A tryptophan sits just ahead of the Cys-Pro-Pro-Cys motif of this target, a bacterial TlpA family protein disulfide reductase, and a 79-residue minibinder is modelled against it. All structures and binding effects here are computed predictions, not experimental findings.

Target: MSRARMKKIAGFLLCSLLAATALAEQTLTPIPGKVVAPDFALQDTNGKTHRLSDYRGRPVIINFWTTWCPPCREELPSMNRAWHLIEKEGIAMLAINMGEDEDTIFIFSADYPTDFPILMDQSGEVIEQWPVKGLPTTYVIAPDGTIAYRAIGSREWDATELLDVIRQLKEQRQEPD

Starting binder: MEEELEKLREKLEKFRKRVEAFDDDDDGDPGFWSKEDIYEFVEEILDGLGKSPLYDEDDVELAERMFKTLSILLRKDKQ

That tryptophan is the target's Trp68. At the start, binder Trp33, Ile38, Leu62, Met66 and Thr69 surround it. Every swap is made in the binder, and each design is built on and compared with the incumbent, the best design so far. Swaps come in groups, so no single one can be assigned the outcome.

## Design 1

Is predicted binding better after D25N, G31P and M66Y?

Result: No, it is far worse, and the swaps are dropped. No reliable pose emerges. Loop residue Gly31 normally makes a backbone hydrogen bond with target Ser154, which rigid proline, lacking an amide hydrogen, may disrupt. Tyrosine at 66 in helix 3 may also crowd target Trp68.

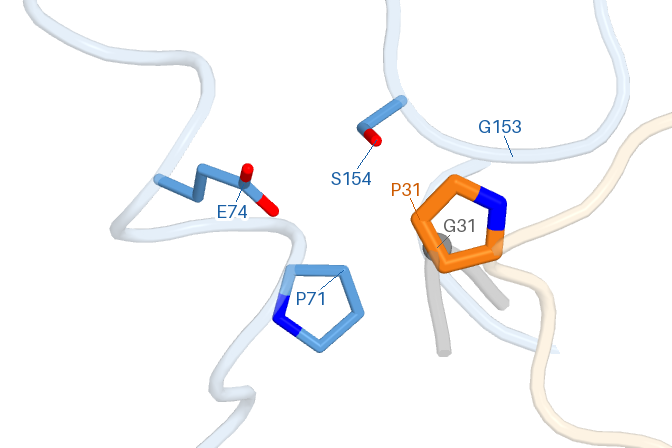
G31P overlaid on the earlier pose near target Gly153 and Ser154, with the old side chain gray, the new one orange and target residues blue. The close-ups each come from a single predicted structure, whose polar contacts are dashed; some don't hold up in repeat predictions, and the text doesn't count them.

## Design 2

Do D25M, F32M, I38E and R75L weaken or strengthen the modelled association?

Result: They weaken it greatly, and the incumbent stays. The binder finds no dependable placement. It gives up the Phe32 ring against target Leu135 and Ile152, and the Arg75 salt bridge to target Glu128. A charge also replaces Ile38 beside target Trp68, probably a poor fit.

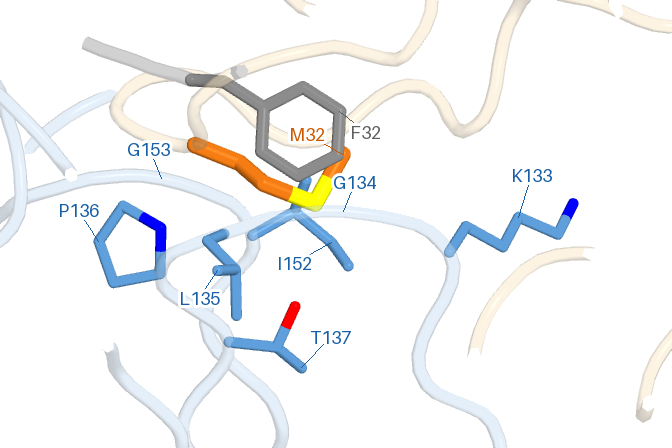
F32M overlaid on the earlier pose near target Gly134, Leu135 and Ile152.

## Design 3

Do F32L, W33I, L62H and R75D leave predicted binding intact?

Result: No, they impair it and are discarded. Leu32 keeps its predecessor's partners, but Ile33 loses target Pro70 and Pro71, and His62 leaves target Trp68 for Thr104. Asp75 makes no lasting contact, plausibly repelled by target Glu128. The pose shifts, and binder Arg65 trades target Glu100 for Asp101.

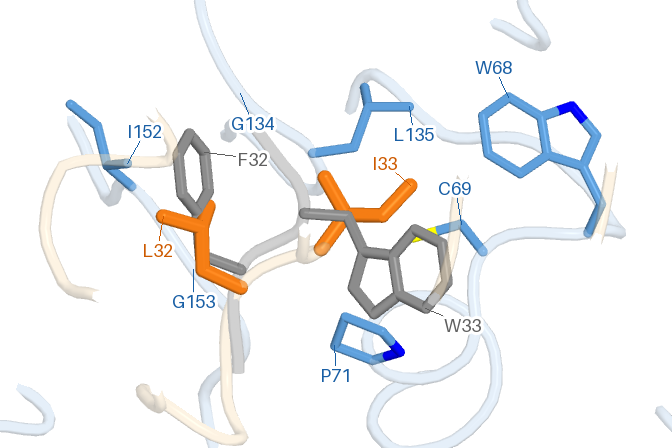
F32L and W33I beside target Trp68, Leu135 and Ile152.

## Design 4

Claim: the variant with D25E, K35R, M66F and K68G is predicted to bind about as well as the incumbent. True or false?

Result: False; it fares far worse and is set aside. Its pose is uncertain. Glycine cannot supply the hydrogen bonds from binder Lys68 to the backbone of target Gly99 and Gln122, and it tends to destabilize helices. Phe66 may be too bulky beside target Trp68.

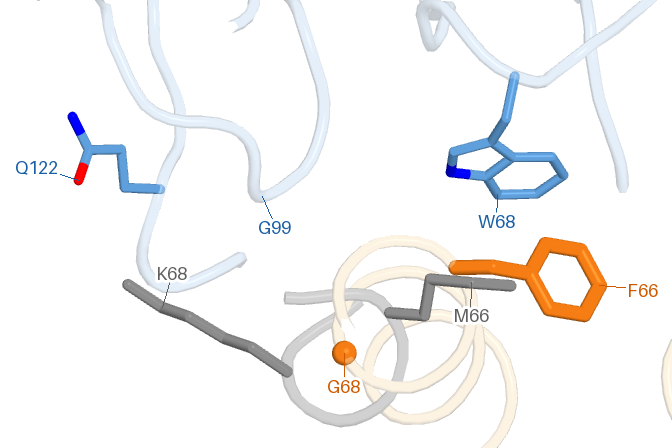
K68G and M66F with target Trp68, Gly99 and Gln122.

## Design 5

How do D25N, I72R, L73P and K76N affect predicted affinity?

Result: It falls sharply, so the incumbent holds. No credible complex is modelled. Binder Ile72 and Leu73 normally cover target Met98. Arginine brings charge to that nonpolar patch, and proline probably distorts helix 3.

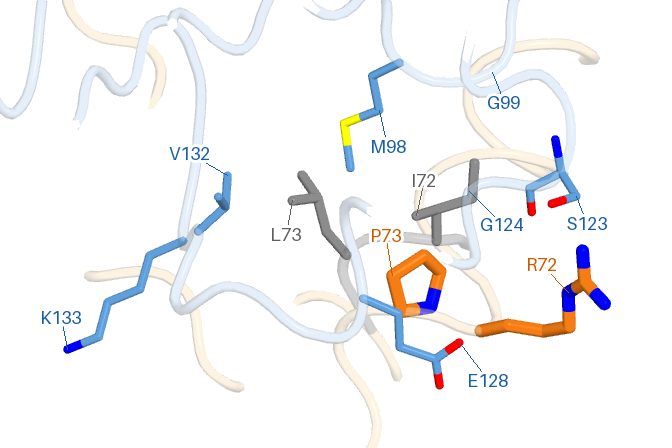
I72R and L73P overlaid on the earlier pose near target Met98, Gly124 and Val132.

## Design 6

Is modelled binding better after P30A, M66A and L73V?

Result: No, it is much worse, and nothing is kept. The pose is unresolved. Pro30 only grazes the target, whereas Met66 meets target Trp68 and Leu73 meets Met98 and Val132. Valine, shorter and less suited to helices, may fail to reach that pair.

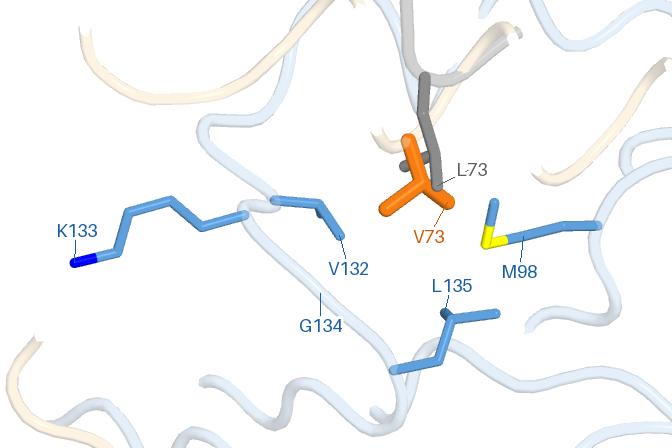
L73V beside target Met98 and Val132.

## Design 7

Do D26Y, F32Y, W33M and L62E weaken or strengthen the predicted association?

Result: They strengthen it greatly, and this design becomes the incumbent. Tyr26 rests on target Ile152, where aspartate had no stable partner. Tyr32 keeps the ring's packing and adds a hydrogen bond to the backbone of target Gly134. Met33 preserves tryptophan's contacts, including the backbone bond with target Leu135, and Glu62 still lies against target Trp68.

Binder Lys35 gains a hydrogen bond to the backbone of target Lys133, while Arg65 and Thr69 lose theirs to target Thr67 and Trp68. The loop's broader grip may outweigh those losses.

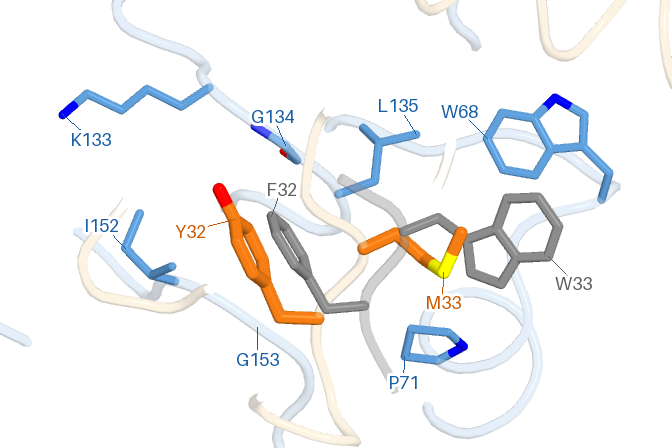
F32Y and W33M among target Trp68, Pro71, Gly134 and Leu135.

## Design 8

Do D29M, M66A and T69S leave computed binding intact?

Result: Yes, and they improve it, so all three carry forward. Met29 adds nonpolar packing on target Ile152. Ala66 still touches target Trp68, Ser69 hydrogen-bonds to it, and binder Phe41 now reaches it too. Smaller side chains may let helix 3 settle around the ring. M66A also appears in design 6, so that loss cannot be pinned on alanine alone.

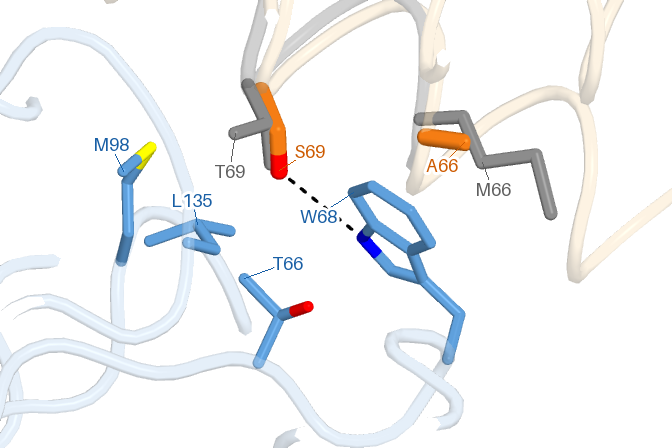
T69S and M66A beside target Trp68 and Met98.

## Design 9

Claim: D24W, E44H and E62Y leave predicted binding about the same. True or false?

Result: False; it is far worse, and the incumbent remains. Glu62 touches target Trp68 and forms a salt bridge with Arg73, but Tyr62 holds neither. Trp24 only brushes target Lys133, against which aspartate packs, and position 44 stays off the interface. The pose shifts, perhaps because two acidic partners for basic target residues are gone.

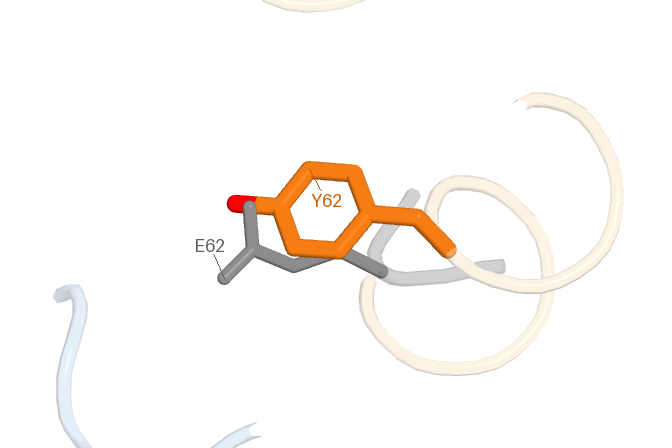
E62Y with the old binder overlaid on the new pose and no target residue near enough to draw.

## Design 10

What do M33F, E44W, Y55H and I72T do to predicted affinity?

Result: It drops steeply, and the swaps are rejected. No trustworthy pose remains. Met33 fits against target Trp68, Cys69 and Pro71; tryptophan also fits there, so bulk alone cannot explain trouble with phenylalanine. Polar Thr72 may cover target Met98 less well than isoleucine.

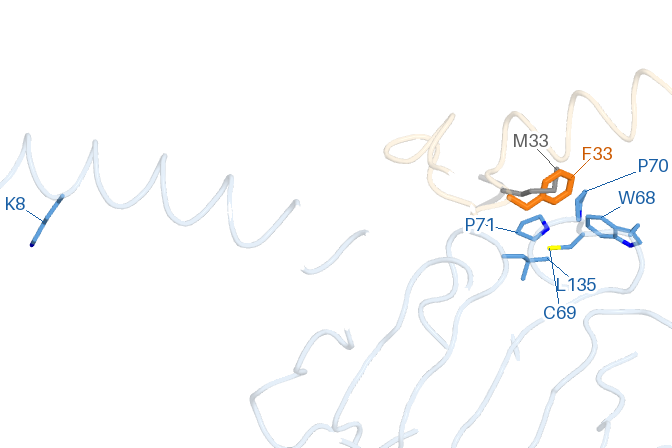
M33F near target Trp68, Cys69, Pro71 and Leu135.

## Design 11

Is computed binding better after Y32W, D37N and E44K?

Result: No, it is far worse, and the incumbent stands. The binder's placement is uncertain. Of the three original residues, only Tyr32 steadily touches the target. Tryptophan lacks its hydroxyl and may be too wide for the space between target Gly134 and Gly153.

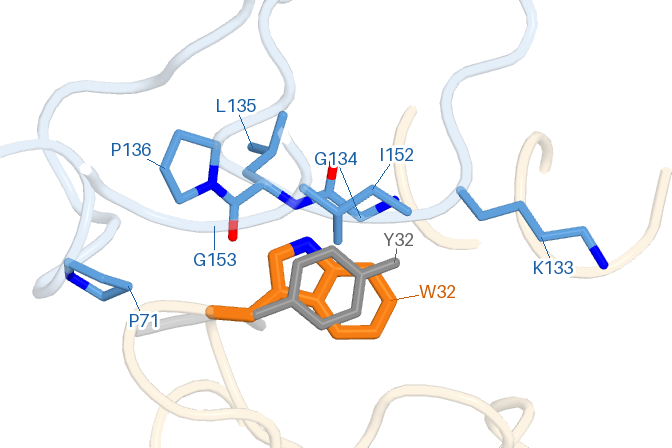
Y32W beside target Gly134, Leu135, Ile152 and Gly153.

## Design 12

Do Y26L, P30W and I72T weaken or strengthen the modelled association?

Result: They weaken it severely and are dropped. Docking gives no clear pose. In the incumbent, Tyr26 also hydrogen-bonds to target Arg150, which leucine's side chain cannot do. Replacing Pro30 may loosen the loop, and Thr72 again offers target Met98 less nonpolar surface.

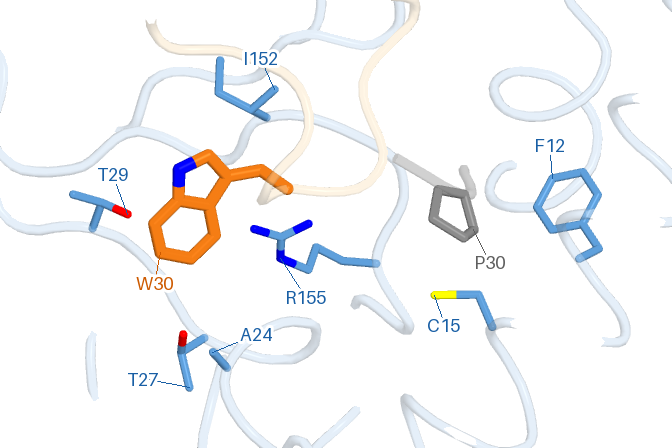
P30W overlaid on the earlier pose near target Ile152 and Arg155.

## Design 13

Do E40M, K68F and R75Q leave predicted binding intact?

Result: No, they impair it badly, and none is kept. Phe68 lies against target Gly99 and Ser123 but loses lysine's hydrogen bonds to the target backbone. Gln75 gives up both the salt bridge to target Glu128 and the bond to the Ser123 backbone. Met40 makes no steady contact. Added packing apparently cannot replace these polar links.

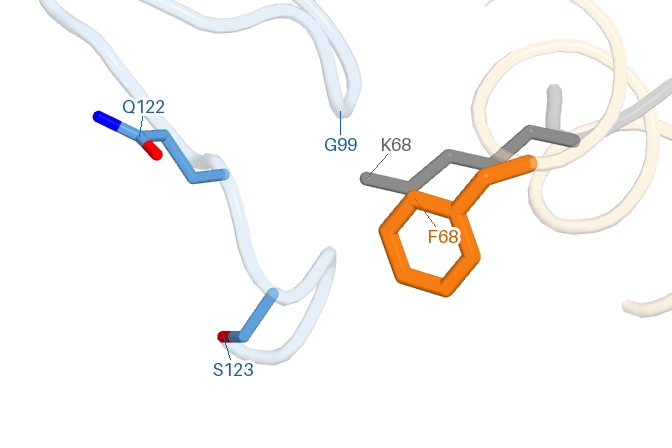
K68F beside target Gly99, Gln122 and Ser123.

## Design 14

Claim: with A66E, I72V and K76L, modelled binding roughly matches the incumbent's. True or false?

Result: False; it is much worse, and the incumbent stays. There is no convincing pose. Glu66 would press a charge against target Trp68, and Val72 offers less reach toward Met98. Leu76 cannot make the hydrogen bonds from lysine to the backbone of target Trp130 and Val132.

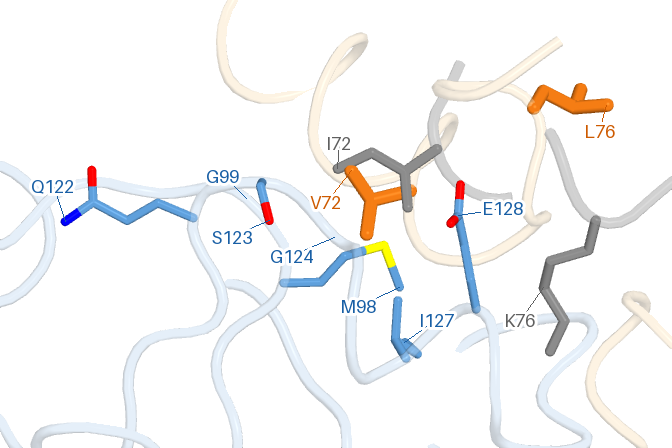
I72V and K76L overlaid on the earlier pose near target Met98, Gly124 and Glu128.

## Design 15

How do D27E, K35I, S52A and D59K affect expected affinity?

Result: It increases, making this the new incumbent. The contacts do not explain why. Positions 27, 52 and 59 have no steady target partner before or after. Ile35 gives up lysine's hydrogen bond to target Lys133, and binder Ser69 loses its bond to target Trp68.

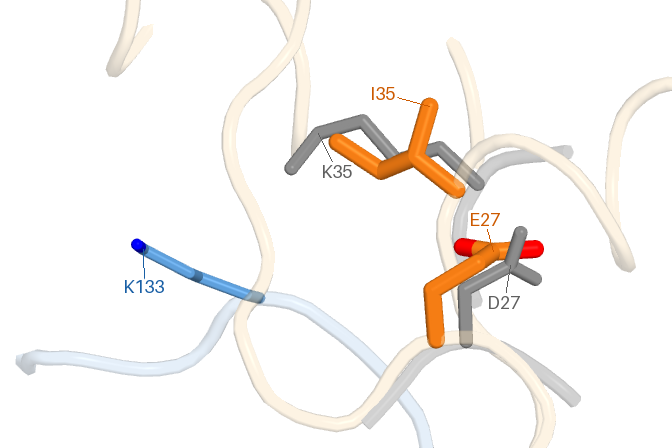
K35I and D27E with target Lys133.

## Design 16

Is predicted binding better after Y32F, I35A, K59D and S69T?

Result: No, it is worse, and the swaps are discarded. Phe32 keeps its packing and adds target Pro136, but loses the hydrogen bond to Gly134. Binder Tyr26 also releases target Arg150, and Asp24 leaves Lys133. Thr69 gains a bond to target Trp68, while positions 35 and 59 remain marginal. A looser loop may account for the decline.

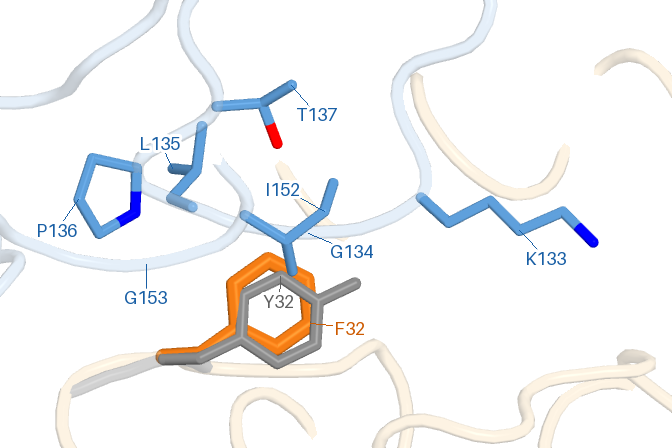
Y32F beside target Gly134, Leu135, Pro136 and Ile152.

## Design 17

Do G31S, R65P, R75A and K76V weaken or strengthen the computed association?

Result: They weaken it greatly, so the incumbent holds. No pose can be trusted. Helix 3 loses three positive charges, including the salt bridges to target Glu100 and Glu128, and proline probably bends it. Serine may also strain the loop at Gly31.

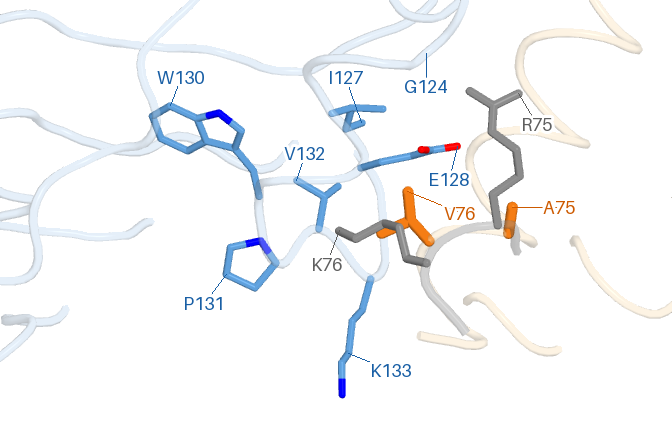
K76V and R75A overlaid on the earlier pose near target Glu128, Trp130 and Val132.

## What this target wants

The best overall is design 15, which combines its swaps with those of designs 7 and 8 and is predicted to bind far better than the start.

Best binder: MEEELEKLREKLEKFRKRVEAFDDDYEGMPGYMSIEDIYEFVEEILDGLGKAPLYDEDKVEEAERAFKSLSILLRKDKQ

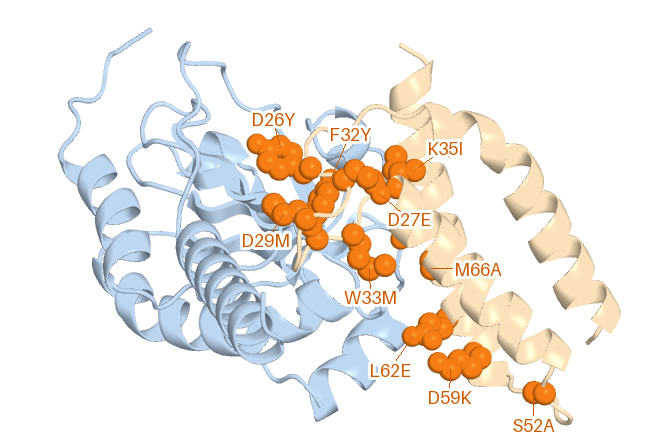
The whole final complex, with the target pale blue, the binder pale orange and side chains that differ from the start as orange spheres.

The predictions favor a loop that grips the target through both backbone and side chains. Binder Gly31 and Met33 make backbone hydrogen bonds with target Ser154 and Leu135. Tyr32 supplies a ring for packing and a hydroxyl for target Gly134, while Tyr26 and Met29 cover target Ile152.

Around target Trp68, they favor nonpolar Met33, Ile38 and Phe41, small residues at 66 and 69, and glutamate at 62. Binder Ile72 and Leu73 provide aliphatic cover for target Met98. Helix 3 also needs long, positive side chains: Arg65 and Arg75 for target Glu100 and Glu128, and Lys68 and Lys76 for the target backbone.

With the caution that every swap is tested in company, the predictions argue against removing those charges, shortening or adding polarity at 72 and 73, placing an aromatic ring or a charge at 66, replacing Gly31, and putting proline in helix 3.